User: The target is a glutaredoxin family protein from Gammaproteobacteria, possibly just one domain of it, and the binder is a nanobody.
Target sequence: MKALQLMVREGCHLCDEFEDLLEHHPLGSQFELERVVINNRADLEALYGTKVPVLLGESSEICHYFIDQKALKEYLLSA
Starting design: EVQLVESGGGLVQAGGSLRLSCVASGITISDDVLAWYRQPPGNERDWVATIYEESTKYADSVKGRFTVSRDNAKNTLYLQMNSLEPEDTATYYCWDASAAIWGQGTLVTVSS

The two are predicted to dock like this:
């Protein structure tokens, strides 16, 4: 079971669609998702505010804006 | 330009079947996550089914009755809907995850 974080902004349609994709992803049994809302958190706004939605693995960014299915699959299969 | 076009909707009696198609252009669906959603009249859009490679996932309300599949040679996503119920009445949309785009929808009406 791999950990994922999704950095999102409230009111962001692209973020909502990305989250819904992950919630209903056929590989969803292989990951646990933490939704992290950046609204009103100045440190997170500075890091991610122009990039949301941002999908993070345990050590690095997997993708942002749009899902990268290959990158996600590679992360899930890694040791 | 990337485009998704749904077809196959119509009026059908409860217990009947329909097959919906979603033809993609401007993208190759074999490498992507594709999904069907539906929007019942006066309600929010609900997830129906998702396909990625050989893996599928279904909403509980359609599991066992609906089958998502694709034909990579025709760049087409399908939704086979069996044992239709009036509650399945909705506009059905296909969605491509990587391009984050929706089709325009096809209406399915199930009468009792």
């Amino acid at each position: 079971m791999k950990a994922l974080q999704l950095m999102v902004r409230e009111g962001c349609h692209l973020c909502d669609e990305f989250e819904d994709l992950l919630e209903h992803h056929p590989l969803g049994s292989q990951f646990e998702l933490e939704r992290v809302v950046i609204n009103n958190r100045a440190d997170l706004e500075a890091l991610y505010g122009t990039k949301v939605p941002v999908l993070l693995g345990e050590s690095s960014e997997i993708c942002h804006y749009f899902i990268d299915q290959k990158a996600l699959k590679e992360y899930l299969l890694s040791a | 330009e990337v485009q998704l076009v749904e077809s196959g909707g119509g009026l059908v009696q409860a217990g009947g079947s329909l097959r919906l198609s979603c033809v993609a252009s401007g993208i190759t669906i074999s490498d992507d996550v594709l999904a069907w959603y539906r929007q019942p009249p006066g309600n929010e859009r609900d997830w129906v089914a998702t396909i990625y490679e050989e893996s599928t996932k279904y909403a509980d309300s359609v599991k066992g009755r609906f089958t998502v599949s694709r034909d990579n040679a025709k760049n087409t996503l399908y939704l086979q809907m069996n044992s239709l119920e009036p509650e399945d009445t909705a506009t059905y949309y296909c969605w491509d995850a990587s391009a984050a785009i929706w089709g325009q929808g096809t209406l399915v009406t199930v009468s009792s």
Where is the site?

Expert: It covers the target's helix residues E17, D20, L21, E23, H24, Q69 and K73, and its loop residues H25, P26, L27, F66 and I67. Numbering runs sequentially along each chain, not by an antibody scheme. The binding verdicts here are computed from the interfaces of predicted structures, and neither verdicts nor structures are measured.

User: Each round changes the binder and compares it with the reference, the best design so far, beginning with the start. I need something at least as good. Does K57F+A100D clear that bar?

Expert: No, it is predicted to fall far short. In the reference, K57 in CDR2 hydrogen-bonds to the backbone of the target's E23 and lies against H24 and P26, while A100 in CDR3 meets the target's F66. The variant has no reliable placement. Phenylalanine's side chain cannot make that bond, and aspartate puts charge beside an aromatic ring, so either could be responsible.

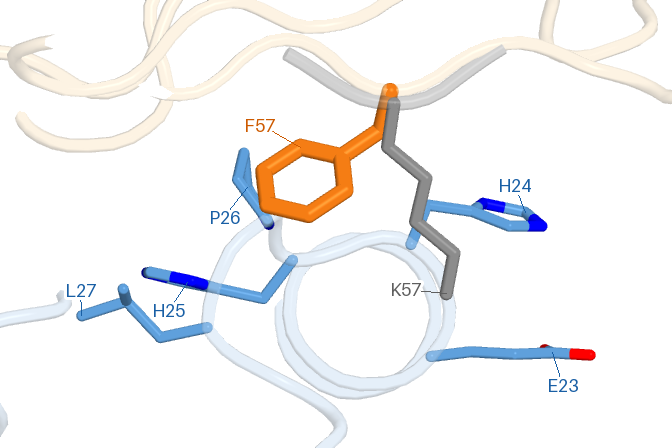
K57F laid onto the reference pose near the target's E23, H24 and P26, with the old side chain gray, the new one orange and target residues blue. In every panel, a dashed line is a polar contact in that particular model; the text counts only contacts that most of the models share.

User: Is the Y52S variant going to bind worse?

Expert: Yes, far worse, by prediction. Y52 in CDR2 spreads across the target's H25, P26, L27 and Q69, and with serine the binding arrangement becomes uncertain. Serine presumably gives up that coverage without supplying anything in return.

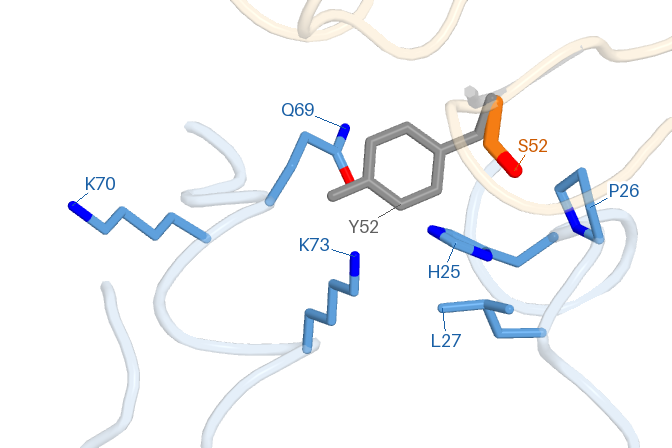
Y52S laid onto the reference pose near the target's H25, P26, L27 and Q69.

User: Is T50I+Y52D a stronger binder than the reference?

Expert: No, it is predicted to be much weaker. T50 in CDR2 hydrogen-bonds to the backbone of the target's H24 and touches P26. Isoleucine lacks its hydroxyl, and aspartate removes the ring at 52. With no trustworthy pose, the effects cannot be separated.

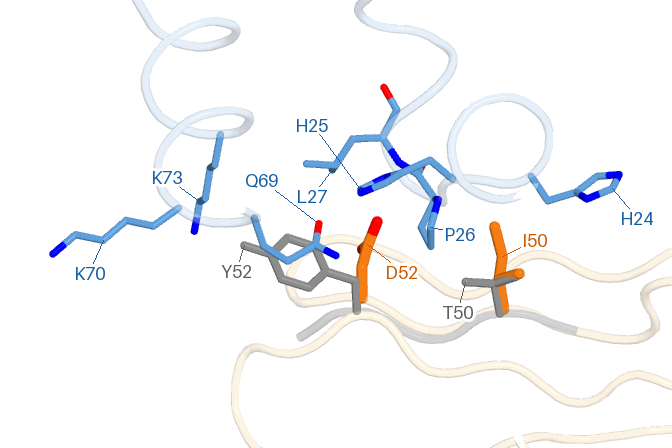
T50I+Y52D laid onto the reference pose near the target's H24, P26 and Q69.

User: Would T50H+I51A make the binder better?

Expert: Probably not; it looks far worse, with no settled pose. Histidine may fit poorly where threonine meets the target's H24 and P26. I51 in CDR2 only grazes the target's P26, but shrinking it could disturb the nanobody's own structure.

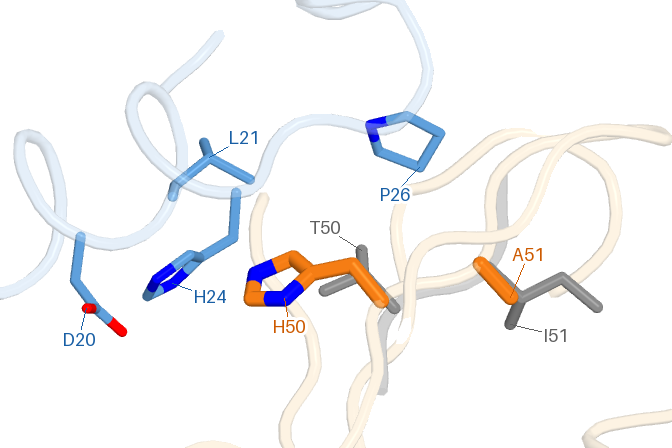
T50H+I51A beside the target's L21, H24 and P26.

User: Is it a worse binder after Y52D+S98G?

Expert: No, it is predicted to bind about the same, so the start remains the reference. D52 trades tyrosine's broad contact for a hydrogen bond to the target's Q69 and a salt bridge with K73, which plausibly compensate. In CDR3, G98 skims the target's F66 and I67 much as serine does. Elsewhere, the binder's W95 reaches the target's E17, and its V33 leaves H25.

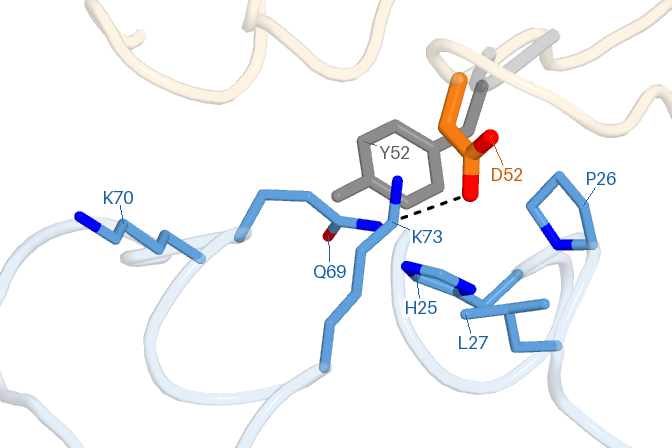
Y52D beside the target's P26, Q69 and K73.

User: If we make S30E+A100G, do we lose affinity?

Expert: No, we gain predicted affinity, and this becomes the reference. Position 30 in CDR1 has no lasting target contact before or after, and G100 retains only a faint touch on the target's F66. The binder's Y52 exchanges the target's H25 and P26 for K73, its W95 gains E17, and its V33 loses H25. Glycine may let CDR3 settle differently, but the contacts neither explain the gain clearly nor show which change supplies it.

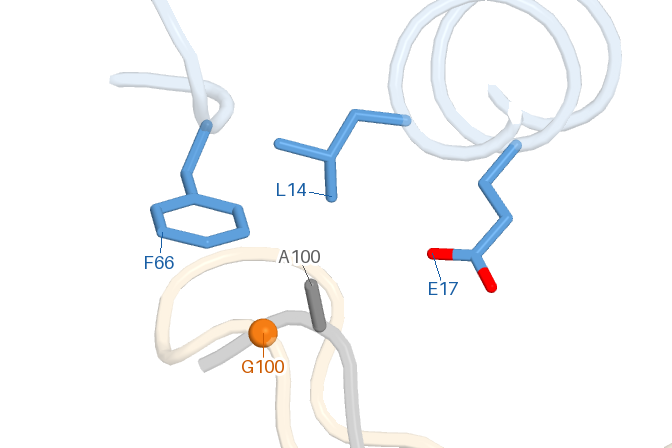
A100G beside the target's L14, E17 and F66.

User: I need to match this reference at least. Does A97L manage that?

Expert: No, it falls far short in the prediction. Position 97 in CDR3 rests against the target's L21 as either alanine or leucine, but the binder's W95 now loses its own contact with L21. The larger side chain seems to crowd out its neighbor, even though it is suitably hydrophobic.

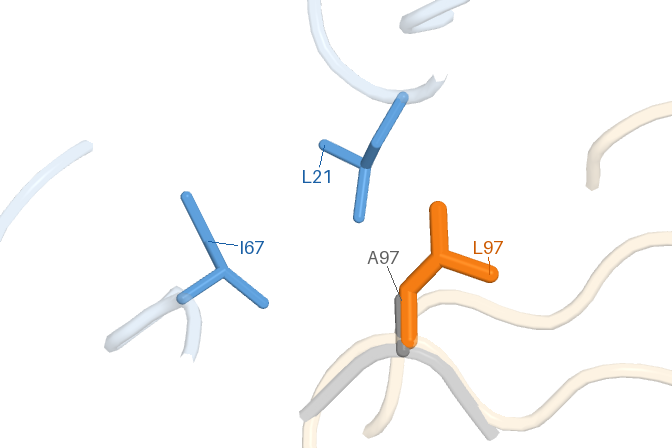
A97L beside the target's L21 and I67.

User: Is Y52R going to bind worse?

Expert: Yes, it is expected to bind far worse. The reference's Y52 lies against the target's L27, Q69 and K73, whereas the arginine variant finds no dependable pose. A positive charge so close to K73 is a likely cause.

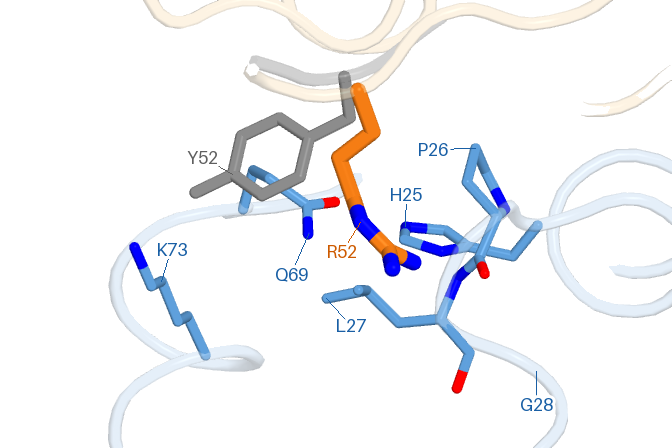
Y52R laid onto the reference pose near the target's L27, Q69 and K73.

User: Is I51R+S55I a stronger binder?

Expert: Yes, it is predicted to be stronger, and it takes over as the reference. In CDR2, I55 sits against the target's P26, which serine only brushes, while position 51 stays at the margin of P26. The binder's Y52 regains P26, although its T50 loses the bond to the target's H24 backbone. Nonpolar cover over the proline ring is a reasonable explanation, but neither change is tested alone.

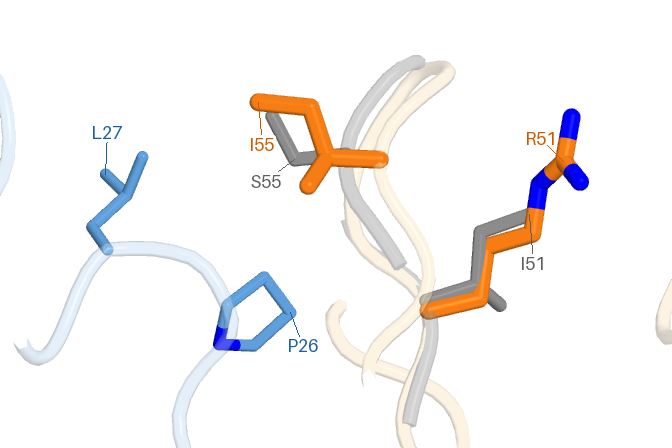
I51R+S55I beside the target's P26 and L27.

User: Would T50G+Y52K improve it?

Expert: Probably not; it looks much worse, and its placement is uncertain. Glycine removes the side chain that meets the target's P26. Lysine replaces a ring touching the target's P26, L27, Q69 and K73, and may be repelled by K73, as suspected for arginine.

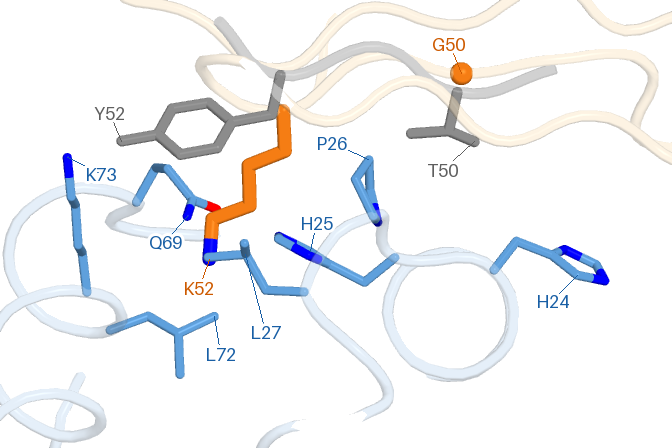
T50G+Y52K laid onto the reference pose near the target's P26, Q69 and K73.

User: Is it worse than the reference after T50I+G100S?

Expert: Yes, its predicted binding is far worse. I50 adds the target's H24 to its P26 contact, and S100 hydrogen-bonds to the target's E17 and leans on F66. However, the pose shifts, breaking contacts from the binder's V33, Y37 and K57 to the target's L21, D20 and E23 backbone, respectively. The local gains apparently cost more elsewhere.

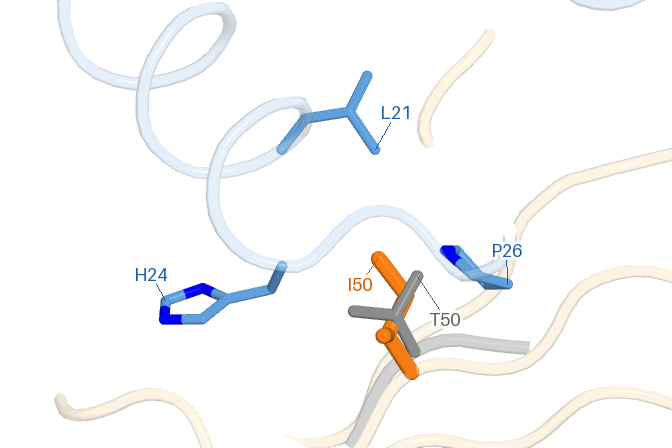
T50I beside the target's L21, H24 and P26.

User: Do we lose affinity with Y52V+G100P?

Expert: No, predicted affinity is about level, and the reference stays. V52 keeps the target's P26 and Q69, adds H25 and gives up L27 and K73, while P100 makes fuller contact with F66. The binder's V33 and K57 gain the target's I67 and P26, respectively. Against that, the binder's Y37 no longer nestles against D20, its W95 leaves E17, and its W102 loses a hydrogen bond to E17. The trades appear to cancel.

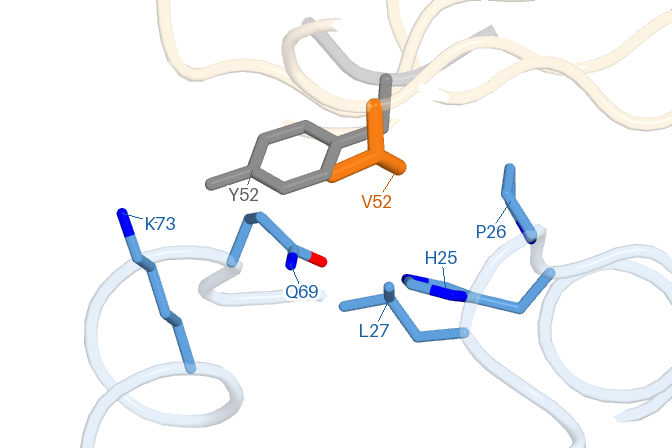
Y52V beside the target's H25, P26 and Q69.

User: Does V33F at least equal the reference?

Expert: No, it is predicted to fall far below it. V33 in CDR1 touches the target's L21 and Q69, and phenylalanine adds H25 and P26. The binder's T50 even recovers its bond to the target's H24 backbone, though its W102 no longer rests against E17. The contacts do not readily explain so large a drop; the ring may be too bulky here.

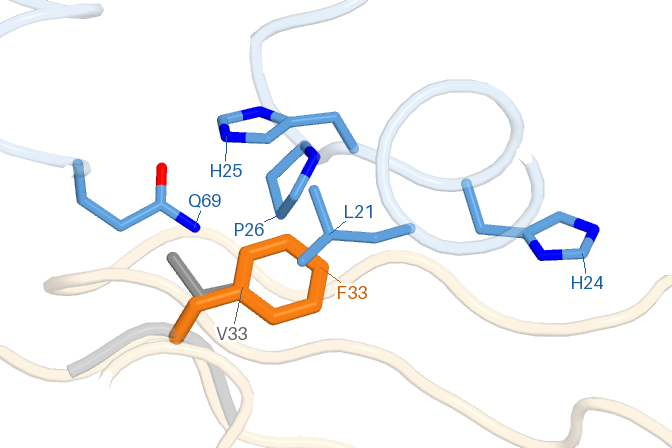
V33F beside the target's L21, H25, P26 and Q69.

User: Is Y52R+S98T going to bind worse?

Expert: Yes, far worse in the model, with no reliable pose. S98 is only lightly involved with the target's F66, I67 and Q69, while Y52 covers P26, L27, Q69 and K73. Arginine alone does similar harm on the previous reference, making it the likelier cause.

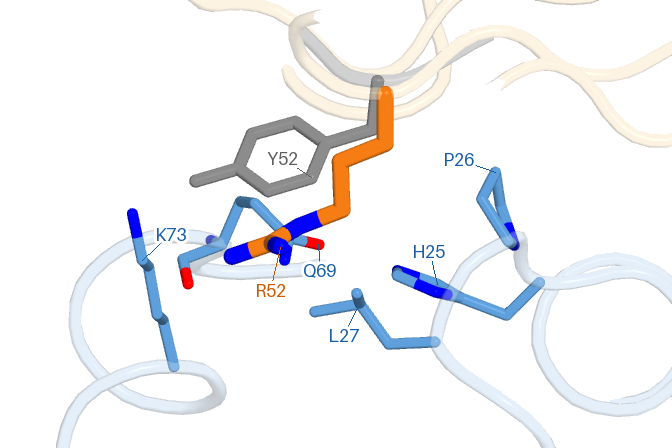
Y52R laid onto the reference pose near the target's P26, Q69 and K73.

User: Is Y52D alone stronger than the reference?

Expert: Yes, it is predicted to be stronger, and becomes the new reference. Aspartate exchanges the ring's broad contact for a hydrogen bond to the target's Q69, and the binder's V33 moves from the target's L21 to I67. Negative charge probably suits the surroundings of the target's K73, although D52 shows no salt bridge this time. Its earlier results, far worse with T50I and level with S98G, suggest that its value depends on the rest of the binder.

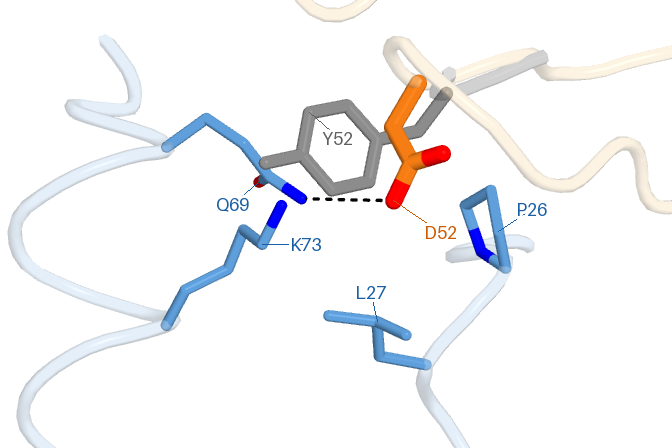
Y52D beside the target's P26, Q69 and K73.

User: Would K57A+S98M make the binder better?

Expert: Probably not; it looks far worse, and no pose is convincing. Alanine cannot reproduce K57's bond to the target's E23 backbone or its reach along H24. Methionine adds bulk where serine just skirts the target's F66 and I67. Either could contribute.

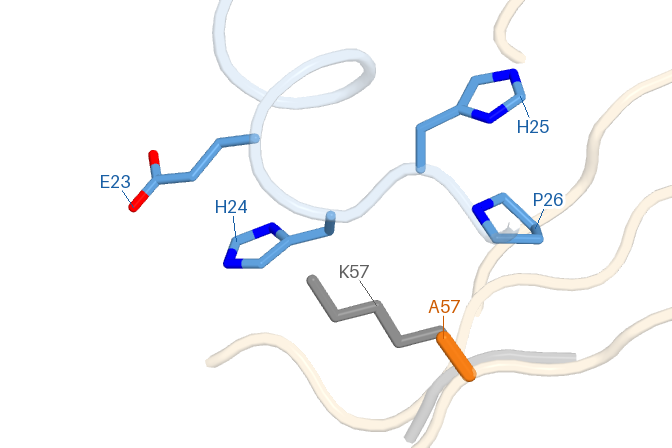
K57A beside the target's E23, H24 and P26.

User: Which design is best overall?

Expert: The one carrying S30E+I51R+Y52D+S55I+A100G. It is predicted to bind far better than the start, and its modelled interface is confident.
Final design: EVQLVESGGGLVQAGGSLRLSCVASGITIEDDVLAWYRQPPGNERDWVATRDEEITKYADSVKGRFTVSRDNAKNTLYLQMNSLEPEDTATYYCWDASAGIWGQGTLVTVSS

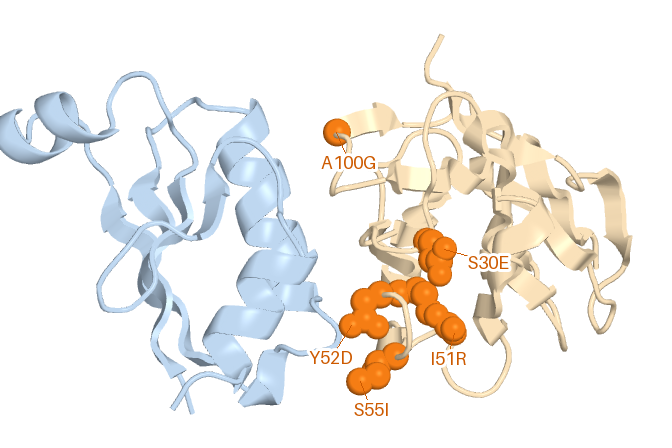
The whole final complex, with the target pale blue, the binder pale orange and side chains that differ from the start as orange spheres.

User: What does this target want from a binder?

Expert: The predictions favor compact nonpolar contacts surrounded by polar anchors. The binder's W95 and small A97 cover the target's L21, its V33 meets I67 and Q69, and its T50 and I55 cover P26. From the framework, W47 lies against the target's H24, while Y37 and W102 hydrogen-bond to D20 and E17. The binder's K57 reaches the target's E23 backbone. Acidic side chains suit the other edge, where the binder's D52 bonds to the target's Q69 and its E53 pairs with K73. Glycine at binder position 100 is favored only as part of a pair with E30.

The predictions argue against positive charge or serine at binder position 52, and against added bulk at 33 or 97. Every variant replacing T50 or K57 also fares far worse, though always with a second change, so keeping both is the cautious choice. Above all, they disfavor extra local contact that dislodges the rest of the interface.